# Fitting a minibinder to a DUF3124 domain-containing protein

The binder covers a surface of strands, loops and a bit of helix, where nonpolar side chains lie beside positively charged arginines. This surface belongs to the target, a DUF3124 domain-containing protein from Burkholderiales. Every structure and binding effect described here is a computational prediction rather than a measurement.

Target sequence: MKRPRLRTVLAAGAAAASLLCVPARAAIERLDDSASPRAQVRSDFANAQGMDGHMLVLPLGRVEYRLATAPHVGRRARIFYVIPAMVAGLRSPAGMLVQWRGNGAFAGGSGRPGDRVQVWNGVVQSPWMNETFELTLRVDPRELRMPSGSALSFESFFEIETLP

Starting binder, 78 residues: EKRIRVKMVVEVGGEVKEKDFRMYEDAAEAAVRLLSQALLRKYPNFDRFEVEFSETENEELVRRLREIVERVKREARR

Here is the predicted structure of the unmutated complex.
Amino acid sequence: MKRPRLRTVLAAGAAAASLLCVPARAAIERLDDSASPRAQVRSDFANAQGMDGHMLVLPLGRVEYRLATAPHVGRRARIFYVIPAMVAGLRSPAGMLVQWRGNGAFAGGSGRPGDRVQVWNGVVQSPWMNETFELTLRVDPRELRMPSGSALSFESFFEIETLP
Amino acid sequence: EKRIRVKMVVEVGGEVKEKDFRMYEDAAEAAVRLLSQALLRKYPNFDRFEVEFSETENEELVRRLREIVERVKREARR
């Protein structure tokens, strides 16, 4: 029987379909990076490598991220690198620029504390995404607020935005 | 918040380069060390490096900052 209630369903269905066609919001969540060997970025400035104007240049080397993506396999998504707004030892976000180069699927980029930068889009193909960033910080030393013996530190993380 | 003026002077190859900073006193020990280290690594053949402190009444801080500068100069010596 091919639609005997089409008149009643169509009227209610048209209104319901209009409500059901309200654009779905993208789901955003933090990726589980607990398998990553060194998630915290920390610098005591021992390896500061010069100045670019008034900014200190701090090469931090490689940071490895191991991201559990199993819940998202088969879904179209965007992945963002998130730099926390609060950085221990830094007075304000304007005092630091984070630069990274990717070596895998994730794009390189730059951002300040509080920034959220897209590093990947596509269909998630694997239960794990392992990525390495080569990090460099540029720091205005006038924006430091470090008690004696403390270090500049923060922990970046990733967010995934899955699309309908 | 109390501030301090920090003027760094490096001479290399007959040229004088100056950097003039104002910073919070609670940032000064780290900032002076890091800026001095970075500047002397940029000019490893420097002839002279001096740091002047002004616009502060904190004499103990200035004493500590002078010790920091002398340590950095010794570590950078060729």

Each variant changes the template, meaning the best design so far, and is compared with it.

## The arginines and the nonpolar patch

Problem: Rate Glu1 to Ile with Asp26 to Met: helps, hurts or neutral?

Solution: It hurts predicted binding. In the template, both loop residues form salt bridges with the target's Arg145, and Asp26 also pairs with its Arg91. The variant has no reliable pose, plausibly because nonpolar side chains cannot replace those charge pairs.

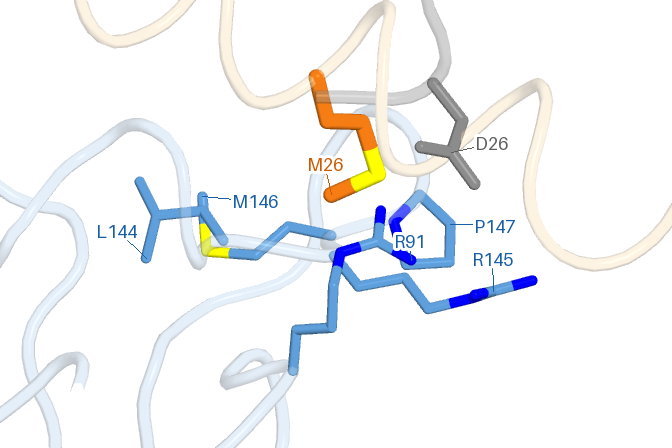
Asp26 to Met near the target's Arg91 and Arg145, with the old side chain gray, the new one orange and target residues blue. Throughout, dashed lines are the polar contacts of just the one model drawn; the discussion ignores those that don't recur across predictions.

Problem: Would Phe21 to Leu with Leu34 to Arg hurt the binder's grip?

Solution: Yes, predicted binding weakens, and no dependable pose emerges. Phe21, on the second strand, only grazes the target's His54 and Arg142, while the helix residue Leu34 rests on its Phe45 and Leu56. A charge on that oily patch is the likelier culprit.

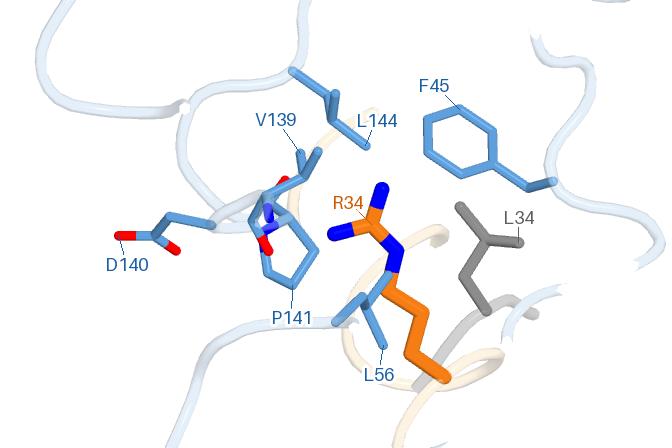
Leu34 to Arg near the target's Phe45 and Leu56.

Problem: If the binder carried Ala27 to Glu and Leu35 to Arg, would binding strengthen?

Solution: No, it is predicted to weaken, with the binder's placement uncertain. The loop residue Ala27 brushes the target's Pro141 and Leu144, and the helix residue Leu35 lies against that proline. Both changes bring charge to nonpolar contacts.

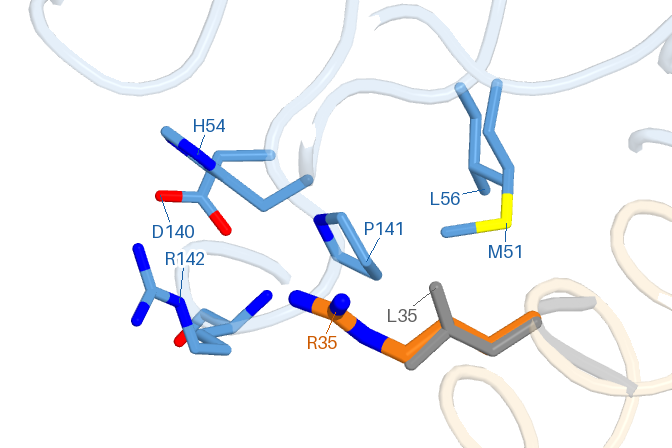
Leu35 to Arg near the target's Met51, Leu56 and Pro141.

Problem: Would Ala27 to Glu with Leu35 to Lys tighten or loosen the grip?

Solution: Loosen it, the prediction says, again without a clear pose. Lysine may suit the target's Pro141 no better than arginine, but the binder's Glu27 could explain both results.

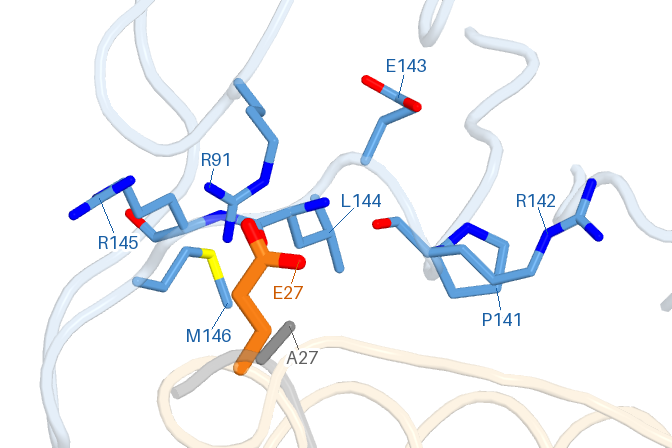
Ala27 to Glu near the target's Pro141, Leu144 and Arg145.

## The helix and its neighboring strands

Problem: Compared with the template, does Ala30 to Val with Gln37 to Ile improve binding?

Solution: No, predicted binding is on a par. In the helix, Val30 settles against the target's Met146, which alanine only skims, but the extra contact brings no evident gain. Neither side chain at binder position 37 touches the target consistently.

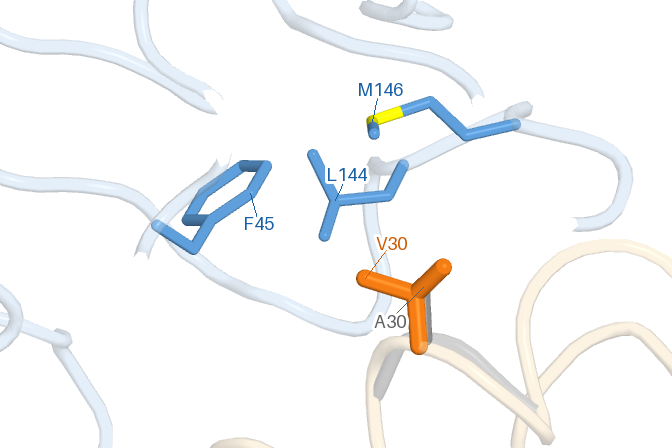
Ala30 to Val near the target's Phe45 and Met146.

Problem: Rate Arg22 to Asp with Ala38 to Thr: helps, hurts or neutral?

Solution: Neutral, as computed. Strand position 22 hardly reaches the target's Arg142 with either charge. In the helix, Thr38 keeps alanine's contact with the target's Met51 and adds Gly50 and Leu56, suggesting room for a slightly larger residue.

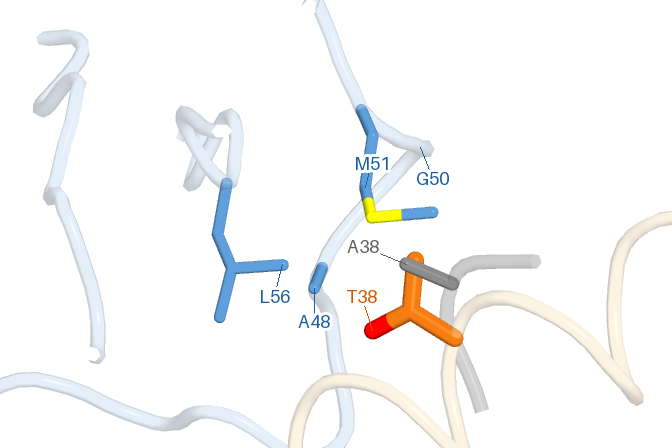
Ala38 to Thr near the target's Gly50, Met51 and Leu56.

Problem: Would Met23 to Glu with Leu35 to Trp hurt the grip?

Solution: Yes, predicted binding weakens, and the pose becomes unreliable. The template's strand residue Met23 leans on the target's Arg142, and Leu35 on its Pro141. Glutamate gives up a nonpolar contact and tryptophan may be too bulky, so either could be responsible.

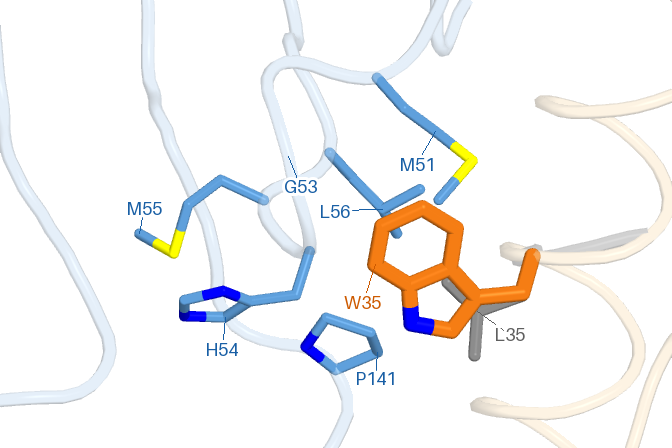
Leu35 to Trp near the target's Met51, His54 and Pro141.

Problem: If the binder carried Ala38 to Ile, would binding strengthen?

Solution: No, it is expected to stay about the same. The binder takes a different pose, with Ile38 against the target's Phe45 and Ala46 instead of Met51. The branched side chain may fit poorly in the original arrangement.

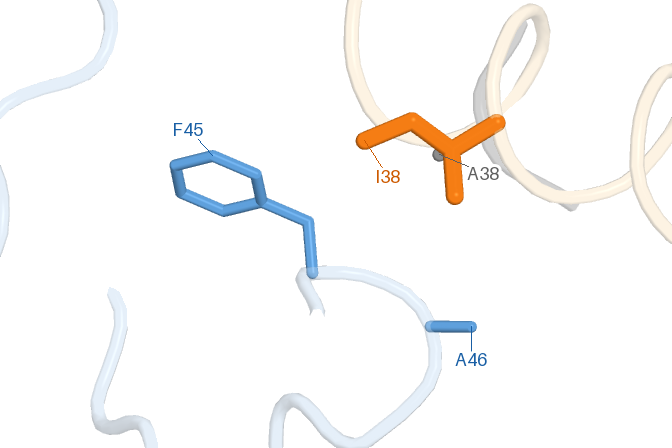
Ala38 to Ile near the target's Phe45 and Ala46.

Problem: Would Lys19 to Gln with Gln37 to Met tighten or loosen the grip?

Solution: Likely neither, by prediction. Strand position 19 loses most of its contact with the target's Met51, while Met37 reaches its Ala46. The binder's Asp26 and Ala27 also gain packing on the target's Arg145 and Leu144, respectively. Gains and losses may cancel.

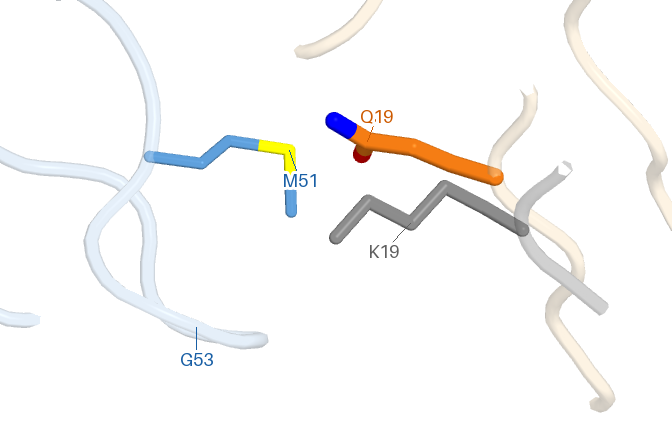
Lys19 to Gln near the target's Met51 and Gly53.

Problem: Compared with the template, does Val9 to Thr improve binding?

Solution: No, predicted binding is comparable, though the variant's pose is uncertain. Val9, on the first strand, has no lasting target contact, so the interface offers little explanation.

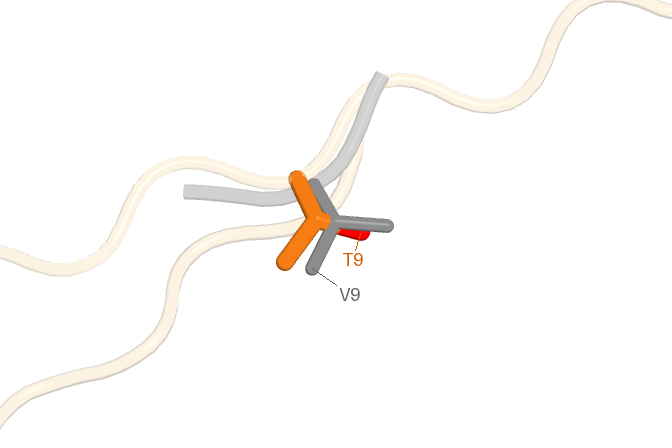
Val9 to Thr, with no target residue close enough to draw.

Problem: Rate Leu35 to Phe: helps, hurts or neutral?

Solution: Neutral in the prediction. The ring keeps the target's Pro141 and adds its Met51, His54 and Arg142, but the binder's Asp26 loses its salt bridge to the target's Arg145. Broader packing may be offset by that loss.

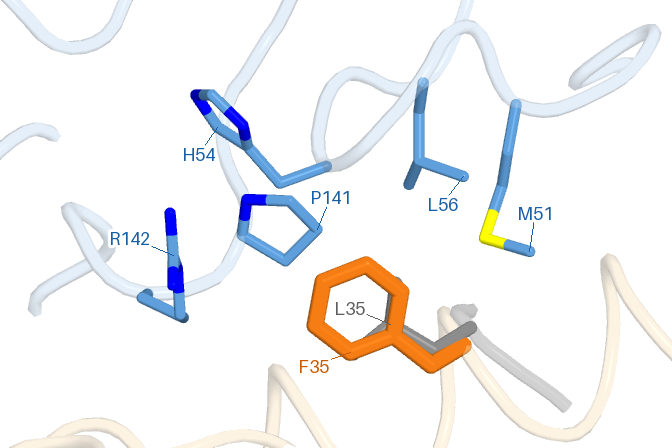
Leu35 to Phe near the target's Met51, His54, Pro141 and Arg142.

Problem: Would Leu35 to Met with Ala38 to Tyr hurt the grip?

Solution: Yes, weaker binding is predicted, with no trustworthy pose. In the template these positions meet the target's Pro141 and Met51, respectively. Tyrosine may crowd the space alanine occupies, though methionine could contribute too.

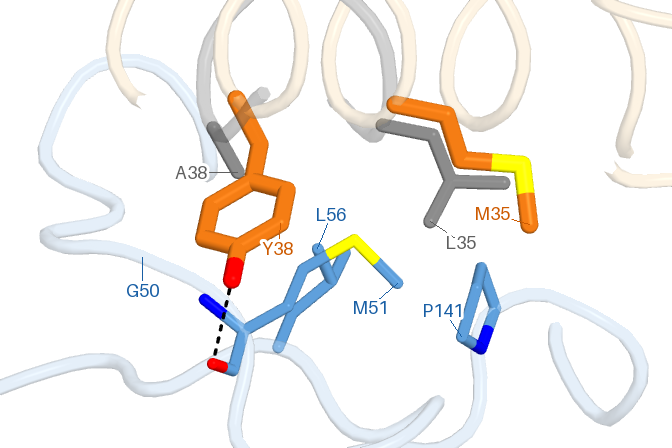
Ala38 to Tyr and Leu35 to Met near the target's Gly50, Met51, Leu56 and Pro141.

Problem: If the binder carried Lys19 to Leu and Leu34 to Ala, would binding strengthen?

Solution: Yes, it is predicted to get much stronger, and this variant becomes the template. Leu19 keeps the target's Met51 and adds His54, while the smaller Ala34 still meets its Phe45 and Leu56. The binder's Phe21 now packs against the target's His54, and its Tyr24 and Asp26 against Arg145. Two contacts go: binder Asp26 with target Arg91, and binder Ala31 with target Pro141. A trimmer helix and an oilier strand may seat the binder better, but neither change is tested alone.

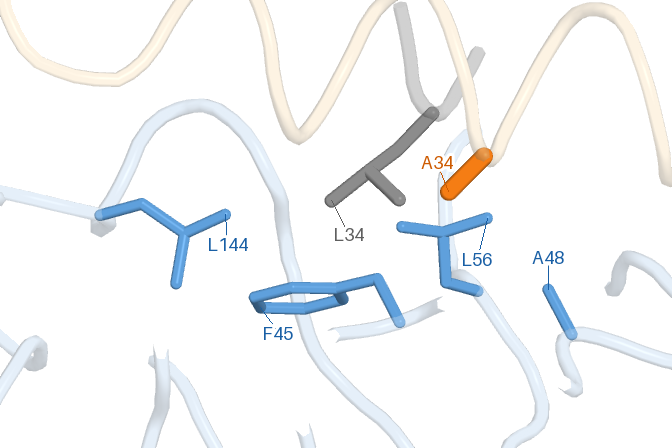
Leu34 to Ala near the target's Phe45 and Leu56.

## The second strand and the helix face

Problem: Would Tyr24 to Glu with Lys42 to Met tighten or loosen the grip?

Solution: Loosen it greatly, by prediction, leaving no credible pose. The strand residue Tyr24 lies against the target's Arg91 and Arg145, whereas the helix residue Lys42 just grazes its Met51. Losing the ring probably matters more, even though glutamate complements arginine's charge.

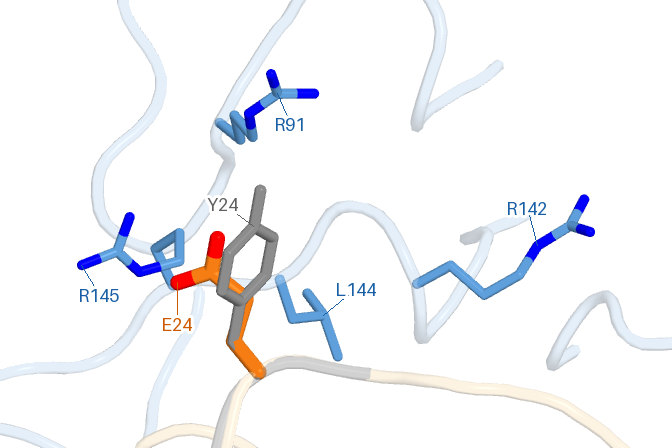
Tyr24 to Glu near the target's Arg91 and Arg145.

Problem: Compared with the template, does Glu1 to Asp with Ala30 to Met improve binding?

Solution: No, computed binding is level. Asp1 preserves the salt bridge to the target's Arg145, and Met30 extends from its Phe45 to Asp44 and Met146. The binder's Arg41 gains a hydrogen bond to the backbone of the target's Ala46, while Ala38 loses the target's Gly50. These shifts bring no clear advantage.

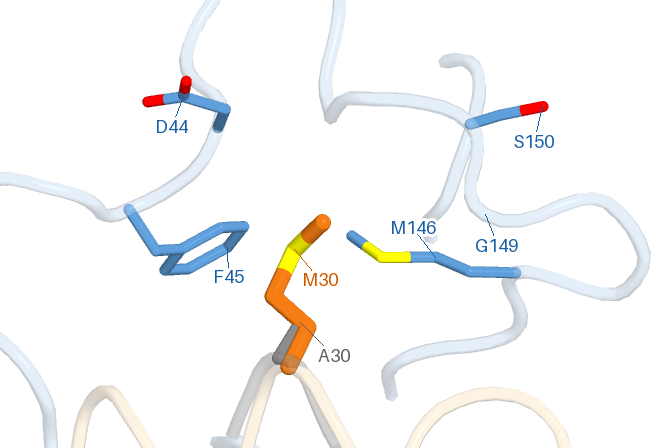
Ala30 to Met near the target's Asp44, Phe45 and Met146.

Problem: Rate Leu35 to Ile: helps, hurts or neutral?

Solution: It helps predicted binding, and Ile35 joins the template. Both side chains touch the target's Met51, Leu56 and Pro141, so isoleucine's shape may simply fit better. The binder's Arg41 also gains the hydrogen bond to the target's Ala46, but the previous variant has that bond without improving.

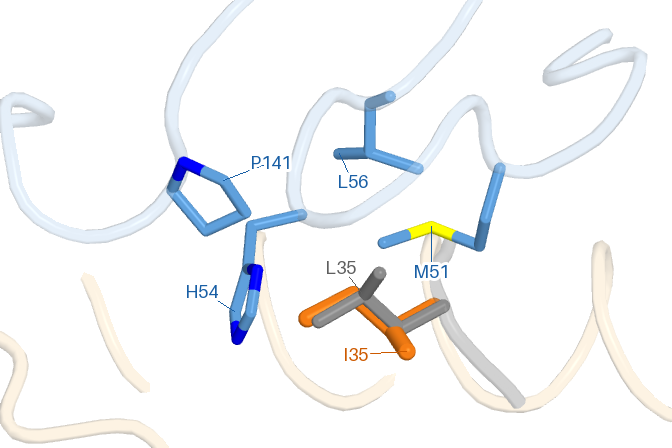
Leu35 to Ile near the target's Met51, Leu56 and Pro141.

Problem: Would Ala30 to Val with Gln37 to Arg hurt the grip?

Solution: No, it is predicted to improve it, and both changes enter the template. Val30 keeps the target's Phe45 and adds Met146 and Ser150, while the binder's Ala27 gains packing on the target's Arg145. Arg37 gives up glutamine's faint touch on the target's Phe45 and Ala46. Valine looks like the contributor, yet it brings no gain alongside Ile37 in the starting design, so its benefit may depend on context.

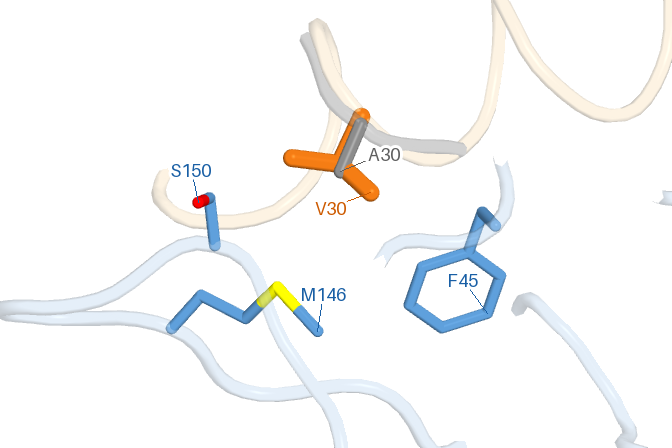
Ala30 to Val near the target's Phe45, Met146 and Ser150.

Problem: If the binder carried Tyr24 to Lys, would binding strengthen?

Solution: No, it is predicted to weaken sharply, with no settled pose. Tyr24 lies against the target's Arg91 and Arg145 and hydrogen-bonds to Arg91. Lysine removes the ring and puts a positive charge beside both. Since the glutamate variant also fares badly, tyrosine itself probably matters beyond charge.

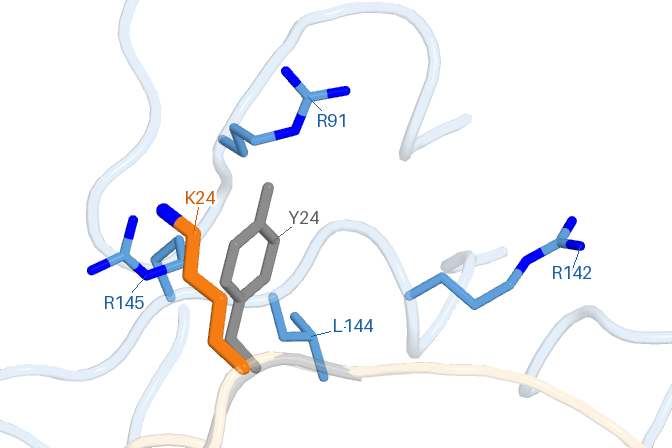
Tyr24 to Lys near the target's Arg91 and Arg145.

## What the target wants

The best design carries Lys19 to Leu, Ala30 to Val, Leu34 to Ala, Leu35 to Ile and Gln37 to Arg. It is predicted to bind far better than the start, with a confidently modelled interface.

Final binder: EKRIRVKMVVEVGGEVKELDFRMYEDAAEVAVRAISRALLRKYPNFDRFEVEFSETENEELVRRLREIVERVKREARR

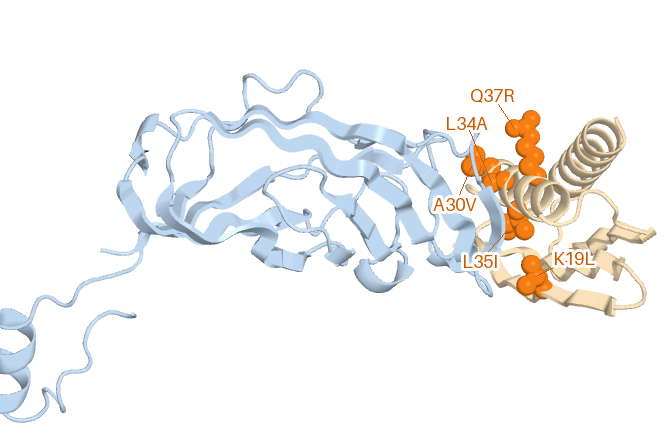
The whole final complex, with the target pale blue, the binder pale orange and side chains that differ from the start as orange spheres.

Around the target's Arg91 and Arg145, the predictions favor tyrosine at binder position 24 and acidic residues at 1 and 26, which pair with Arg145. Nearby, the binder's Ala27 fits against the target's loop at Leu144 to Met146, and its Phe21 covers His54, Pro141 and Arg142.

Along the binder's helix, they favor compact nonpolar side chains: Val30 and Ala34 over the target's Phe45, Ile35 against its Met51, Leu56 and Pro141, and Ala38 and Leu39 on Met51. The binder's Arg41 adds hydrogen bonds to the target's backbone. Leu19 arrives with Ala34, so the two are best kept together.

The predictions argue most clearly against replacing the binder's Tyr24. From paired changes, they also suggest avoiding the loss of both acids, charges at binder positions 27, 34 or 35, and very large rings at 35 or 38.